# Designing a minibinder for a bacterial antibiotic biosynthesis monooxygenase

Target sequence: MYTLIARWTIKEDCAPQACTALRQLARAVRKNEPDTLLYLIHLPDPKGLSLPTQSPLVVTFFEVYRNKAAFLAHLNGKIFQAFVARHRDLFLTTTATGDDGKPVVSPFVLVDALRREAGYVRRAAATG

Starting binder: GMTIEELIKKQIKIYRQQLKDLKKNGSPEQVREFQERFNAAMERAKNDKELLEDILIFLKAAI

Predicted structure:
Amino acid sequence: MYTLIARWTIKEDCAPQACTALRQLARAVRKNEPDTLLYLIHLPDPKGLSLPTQSPLVVTFFEVYRNKAAFLAHLNGKIFQAFVARHRDLFLTTTATGDDGKPVVSPFVLVDALRREAGYVRRAAATG
Amino acid sequence: GMTIEELIKKQIKIYRQQLKDLKKNGSPEQVREFQERFNAAMERAKNDKELLEDILIFLKAAI
Repeated sequence: MYTLIARWTIKEDCAPQACTALRQLARAVRKNEPDTLLYLIHLPDPKGLSLPTQSPLVVTFFEVYRNKAAFLAHLNGKIFQAFVARHRDLFLTTTATGDDGKPVVSPFVLVDALRREAGYVRRAAATG
Repeated sequence: GMTIEELIKKQIKIYRQQLKDLKKNGSPEQVREFQERFNAAMERAKNDKELLEDILIFLKAAI
């Protein structure tokens, strides 16, 4: 299993549009990527708390792939790449140099690769 | 593939651009967290080509 937490940042005033796009992404991943075993996208709860205080614009992805190859297939796949190309301007972005020497603009992401030490998922939580 | 030295140079170049973008458009807390995470990752990976390749994947990709 290959487990990640990823944090993206929504731009000021883009939360409704980002929310819509993220729902579409999650639906497409569920339909088309059987080796993406878990793909949960969390938005800040406007009535919730964070301690210490965190930005209300941070989106948290909790992702489980069958293996690292499945993660790379999602990352390089048509669904995720089309999402980035269409919606990257809803998020805090960065610019790098692509393999062809041209600028590549993508969402700025903080990533933690994780090893599951213990735990389980109940079927009721998976049907959410 | 790239050597360890080539990977490190490429990652620092990408990091410097990302840090510049983050200083312009992010928060001071995001800048500080990114600096700390990058520095810790590079220290851990400085002699480990596989970890350096993983850092490159994470720096270049939305996930």

Nothing here has been assayed: all structures and effects on binding are a model's predictions.

## Contacts along the binder's helices

What happens when the starting binder takes Leu22→Phe, Asn25→Leu and Lys60→Val?

The modelled interface deteriorates sharply, and the variant cannot be placed reliably on the target. Leu22 lay against target Phe108, Asn25 grazed target Leu92, and Lys60 formed a salt bridge with target Asp99. Valine cannot keep that charge pair, which may contribute. The starting design remains the running best.

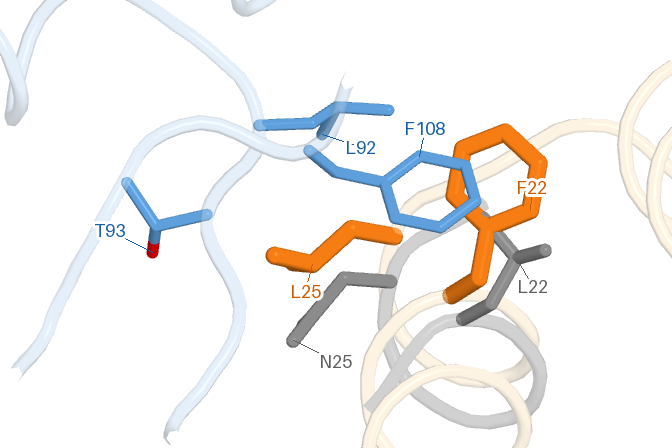
Leu22→Phe and Asn25→Leu near target Leu92, Thr93 and Phe108, with old side chains gray, new ones orange and target residues blue. Each close-up shows one of several predicted models, with close polar atoms joined by dashes; some don't hold up in repeat predictions, and the text doesn't count them.

How does the running best respond to Glu33→Asp, Ile57→Phe and Ala61→Gly?

Its modelled interface becomes far worse, with no dependable placement. Glu33 paired with target Arg7, while Ile57 and Ala61 touched target Leu72 and Leu75, respectively. Aspartate may fall short of the arginine, phenylalanine may crowd its neighbours, and glycine gives up a methyl group.

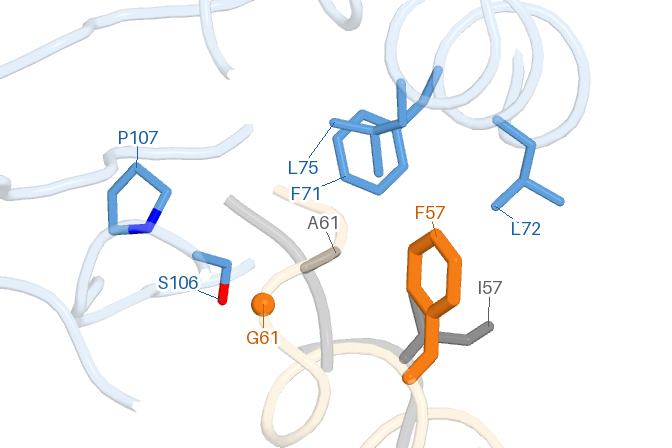
Ile57→Phe and Ala61→Gly near target Phe71, Leu72 and Leu75.

What do Gln18→Glu and Phe34→Leu do together?

They cause a large deterioration in the modelled interface and leave the new contacts uncertain. Gln18 rested on target Thr94, and Phe34 on target Phe108. Losing the contact between aromatic rings could matter, as could adding a charge beside the threonine.

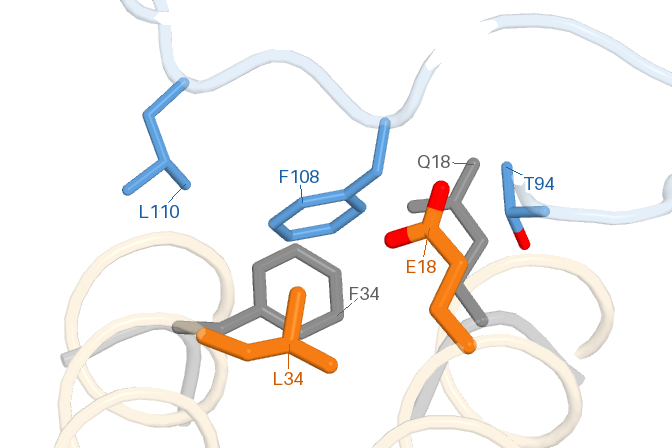
Gln18→Glu and Phe34→Leu, overlaid on the earlier pose, with target Thr94, Phe108 and Leu110.

How does a variant with Asp21→His, Leu22→Tyr and Arg37→Glu fare?

The modelled interface deteriorates greatly, and no trustworthy arrangement emerges. Asp21 hydrogen-bonded to target Thr94 and the Thr95 backbone. Arg37, although near the like charge of target Arg7, bonded to the target's Val111 backbone and paired with its Asp112. Glutamate might repel that aspartate, and tyrosine might crowd target Phe108.

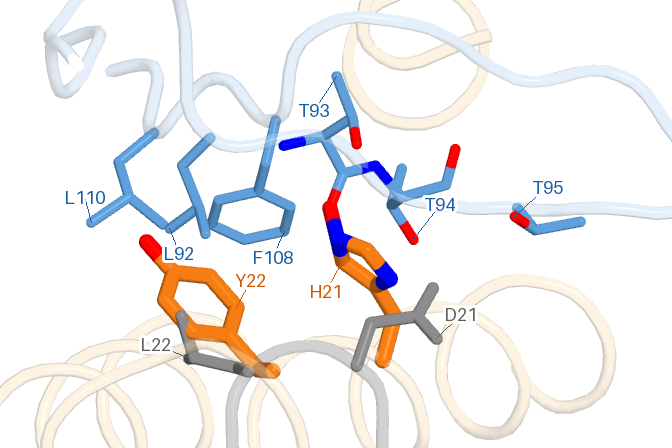
Asp21→His and Leu22→Tyr near target Thr94, Thr95 and Phe108.

## Around binder position 58

What follows from Phe58→Trp, Lys60→Asp and Ile63→Leu?

A steep decline in the modelled interface follows, with the binder's position unresolved. Phe58 and Ile63 both met target Phe71 and Val111, a hydrophobic patch that may not suit the new shapes. Asp60 also puts a negative charge where lysine paired with target Asp99.

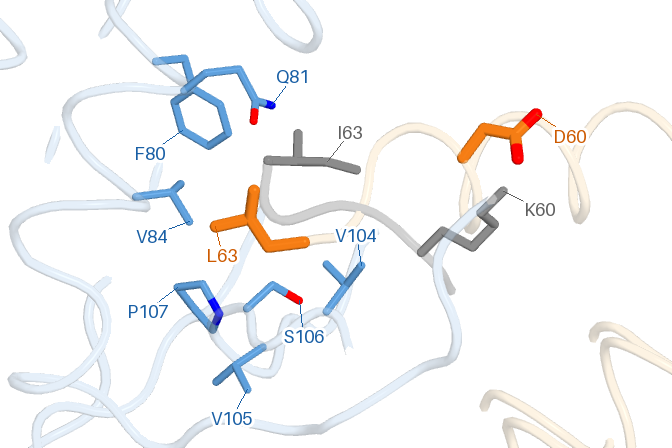
Ile63→Leu and Lys60→Asp, overlaid on the earlier pose, with target Phe80, Val104 and Ser106.

What is the effect of Glu33→Asp with Phe58→Leu?

The modelled interface is much poorer, and its geometry is unreliable. Both side chains shrink, so the binder may lose its reach to target Arg7 and cover less of target Phe71, Val111 and Ala113. Neither change is tested alone.

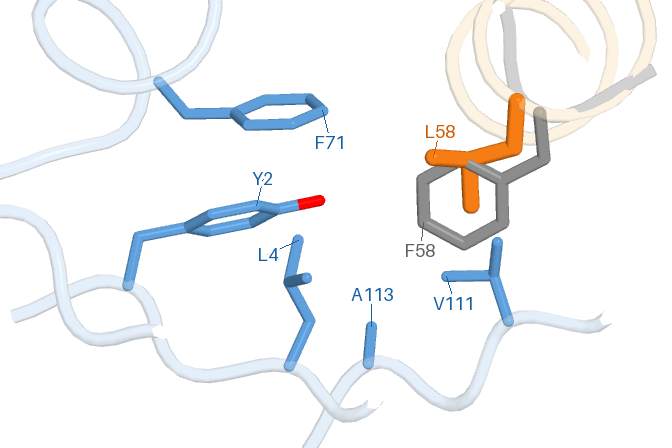
Phe58→Leu among target Tyr2, Phe71, Val111 and Ala113.

Where do Arg37→Lys, Asp54→Glu and Phe58→Tyr lead?

The modelled interface deteriorates severely, leaving no credible contacts to inspect. Arg37 and Asp54 formed salt bridges with target Asp112 and Lys68, and Phe58 lay against target Phe71. Both charges and the ring survive, which suggests that exact length and hydrogen-bonding geometry matter somewhere in this set.

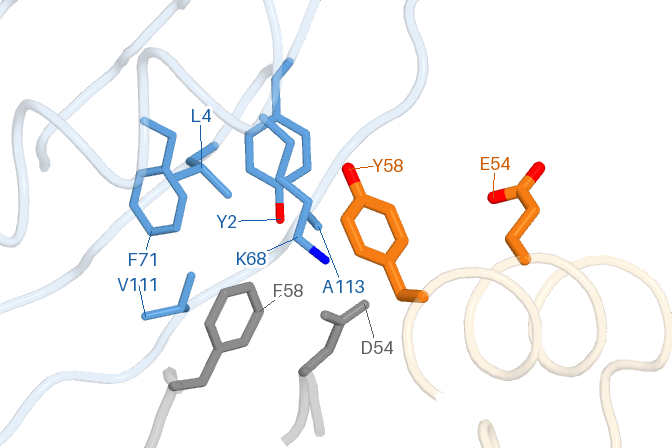
Phe58→Tyr and Asp54→Glu, overlaid on the earlier pose, with target Tyr2, Lys68 and Phe71.

What if the changes are Gln18→Lys, Arg32→Gln and Phe58→Leu?

The result is a far worse modelled interface, without a settled placement. Arg32 had no consistent target partner, so suspicion falls more on the new charge near target Thr94 or the ring removed from beside target Phe71.

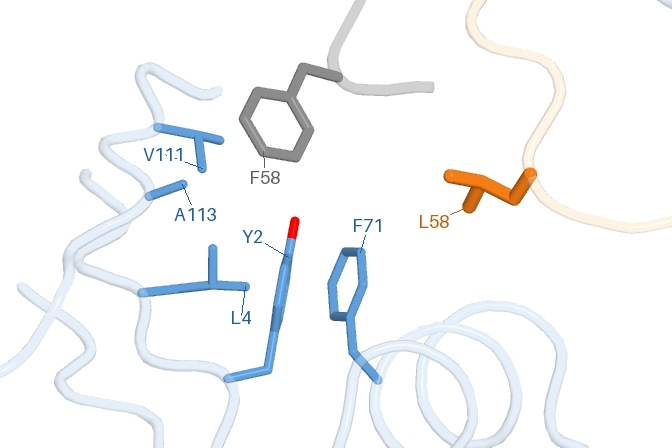
Phe58→Leu, overlaid on the earlier pose, with target Phe71, Val111 and Ala113.

## The binder's first helix and C-terminal region

How do Gln18→Lys and Ile63→Val affect the running best?

They degrade the modelled interface heavily, and the fit becomes uncertain. Gln18 touched target Thr94, while Ile63 touched target Phe71 and Val111 and bonded through its backbone to target Trp8. Valine could keep a backbone bond, so its shorter reach or the lysine's charge may be responsible.

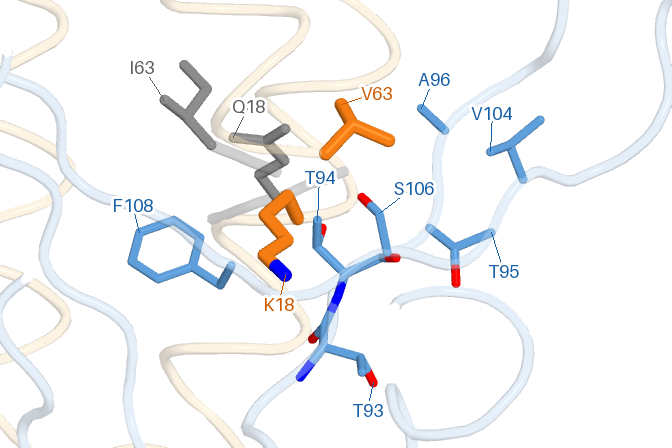
Ile63→Val and Gln18→Lys, overlaid on the earlier pose, with target Thr94, Val104 and Ser106.

What comes of Gln17→Ile, Leu22→Asn and Arg37→Leu?

The modelled interface deteriorates drastically, with no convincing bound arrangement. Gln17 lay against target Thr95. Polar asparagine is probably a poorer partner than Leu22 for target Phe108, and Leu37 cannot reproduce arginine's polar bonds to target Val111 and Asp112.

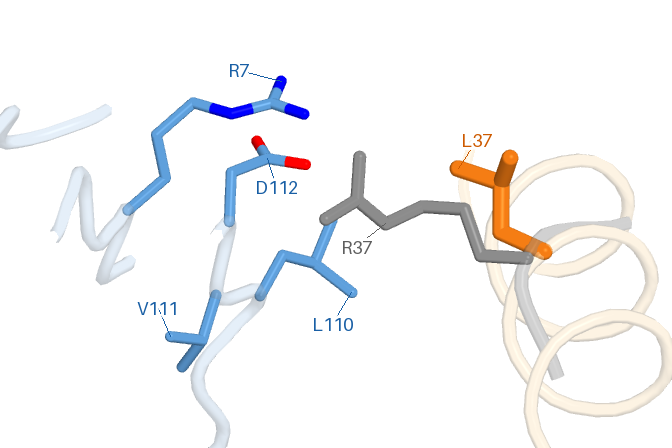
Arg37→Leu, overlaid on the earlier pose, with target Arg7, Leu110, Val111 and Asp112.

What happens with Asp54→Ala and Lys60→Leu?

Here the modelled interface suffers a large loss, and the binder finds no definite position. The old side chains paired with target Lys68 and Asp99, which neither uncharged replacement can do. At least one of those salt bridges probably helps to orient the third helix.

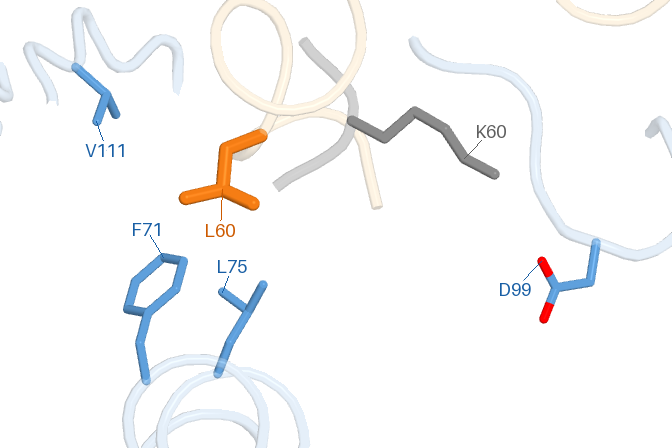
Lys60→Leu with target Phe71, Leu75, Asp99 and Val111.

How does a variant carrying Gly26→Ala, Phe58→Tyr and Ala61→Phe compare?

The modelled interface improves, and this variant becomes the running best. Tyr58 keeps the ring against target Phe71 and Val111, gives up target Ala113, and adds a hydrogen bond to target Tyr2. Phe61 offers target Leu75 a larger hydrophobic surface than alanine did. Ala26, like glycine, only brushes target Leu92.

Elsewhere, binder Lys10 gains a salt bridge with target Asp99, and binder Gln17 shifts from target Thr95 to Ala96 and the Thr97 backbone. The hydrogen bonds from Asp21 to target Thr94 and from Ile63 to target Trp8 disappear. No single change earns the credit: Tyr58 also appeared in a much poorer variant, alongside Lys37 and Glu54.

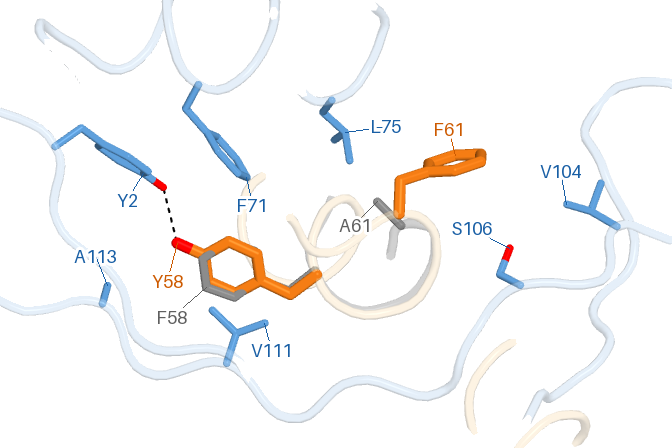
Phe58→Tyr and Ala61→Phe near target Tyr2, Phe71, Leu75 and Val111.

What do Gln17→Gly, Leu22→Ile and Ile63→Trp do to this running best?

The modelled interface deteriorates, so they are dropped. Gly17 loses glutamine's contact with target Ala96 and its hydrogen bonds to target Thr97. Ile22 retains target Thr94 and Phe108 but loses Leu92. Trp63 reaches target Ala96 and Val104, whereas Ile63 no longer had a steady partner. The losses on the first helix may outweigh that gain.

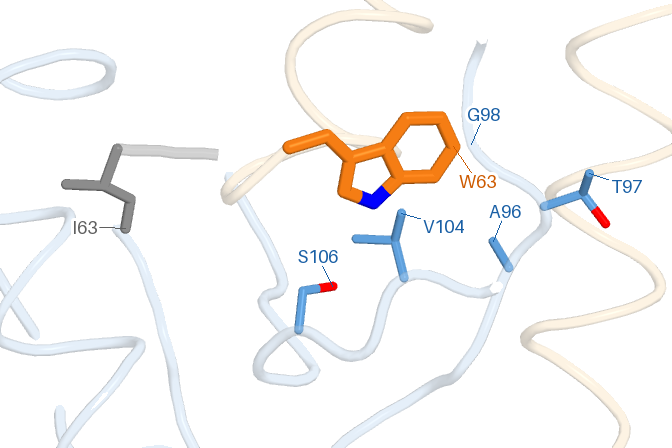
Ile63→Trp near target Ala96 and Val104, with the old binder overlaid on the new pose.

What about Gln17→Glu with Ile63→Gln?

This pair improves the modelled interface, and both changes are carried forward. Glu17, similar in length to glutamine, preserves the contact with target Ala96 and the hydrogen bonds to target Thr97, and now also nestles against that threonine. Gln63 meets target Val104 and Ser106, a partly polar surface that may suit it better than isoleucine.

Binder Asp21 gains a hydrogen bond to target Thr95, and binder Ile57 loses contact with target Phe71. Both shifts also occurred in the preceding variant, so they do not by themselves explain the improvement.

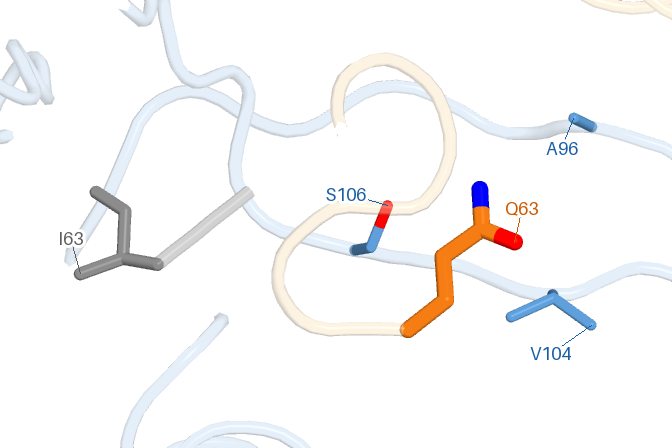
Ile63→Gln near target Ala96, Val104 and Ser106, with the old binder overlaid on the new pose.

What results from Tyr58→Asp, Phe61→Leu and Gln63→Ala?

The modelled interface worsens, and the running best stands. Asp58 still touches target Val111 but loses Phe71 and the bond to Tyr2. In the running best, Phe61 spans target Phe71, Leu75, Phe80, Val109 and Val111, of which Leu61 keeps only Leu75. Ala63 scarcely reaches target Val104 and Ser106. The smaller side chains appear to leave this surface underfilled.

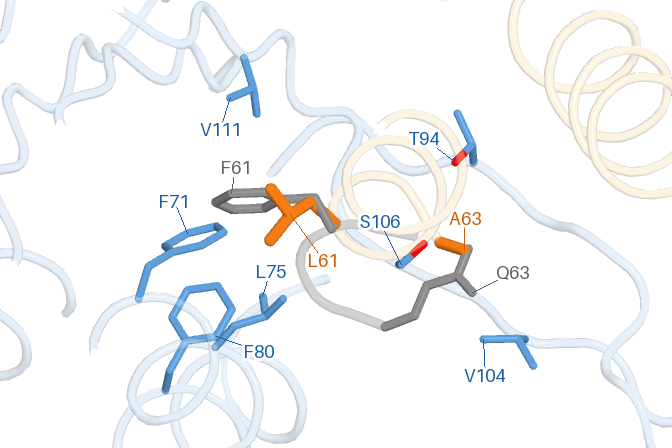
Phe61→Leu and Gln63→Ala with target Phe71, Leu75, Phe80, Val104 and Ser106.

How does the binder fare with Gln11→Ser, Asp21→Ser and Ala62→Gly?

Its modelled interface improves, and the changes are kept. Position 11 has no steady target partner before or after. Ser21 keeps the contact with target Thr94 and the bond to the Thr95 backbone, trading the other Thr95 hydrogen bond for close packing. Ala62 sat against target Phe80 and Pro107, which Gly62 merely skims, while binder Ala26 settles onto target Leu92. Smaller residues may let the binder seat differently, but the contacts do not clearly explain the gain.

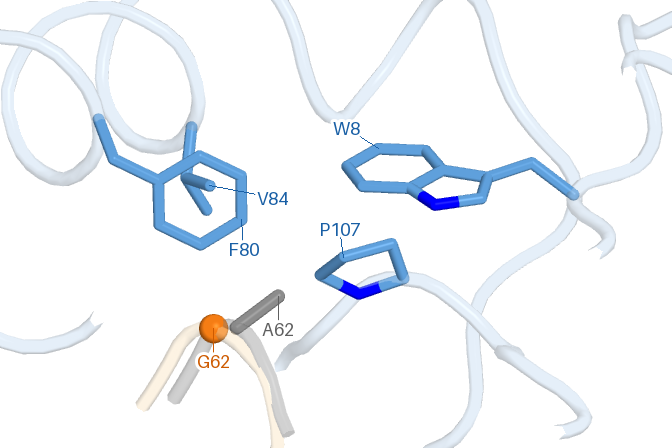
Ala62→Gly near target Trp8, Phe80, Val84 and Pro107.

## The whole interface

The overall best design is: GMTIEELIKKSIKIYREQLKSLKKNASPEQVREFQERFNAAMERAKNDKELLEDILIYLKFGQ

It carries Gln11→Ser, Gln17→Glu, Asp21→Ser, Gly26→Ala, Phe58→Tyr, Ala61→Phe, Ala62→Gly and Ile63→Gln. Its interface is confidently modelled and predicted to be far better than the starting one.

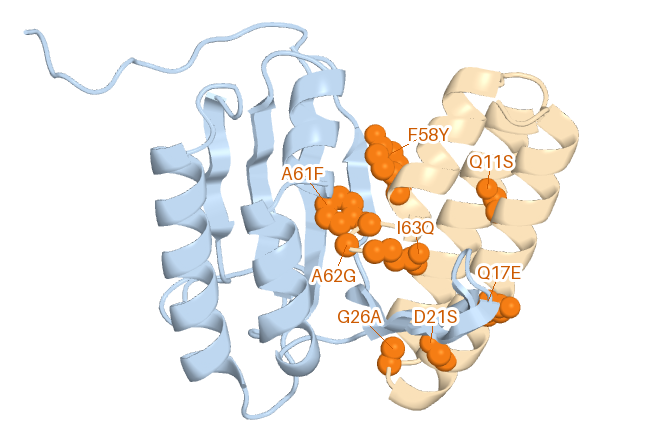
The final complex, with the target pale blue, the binder pale orange and side chains that differ from the start as orange spheres.

Because changes always came in groups, preferences at single positions are inferences. The predictions favor aromatic side chains at binder positions 58 and 61, covering target Phe71, Leu75 and Val111, with Tyr58 also bonding to target Tyr2. They favor a long hydrogen-bonding residue at 17 for target Thr97, a small polar one at 21 for the target's Thr95 backbone, and glutamine at 63 beside target Val104.

The favored designs also keep binder Leu22 and Phe34 against target Phe108, along with salt bridges from binder Glu33, Arg37 and Asp54 to target Arg7, Asp112 and Lys68, respectively, and from binder Lys10 and Lys60 to target Asp99. The predictions argue against removing the rings at 34, 58 or 61, placing a charge at 18 or glycine at 17, and neutralizing, reversing or resizing the charged side chains at 33, 37, 54 and 60.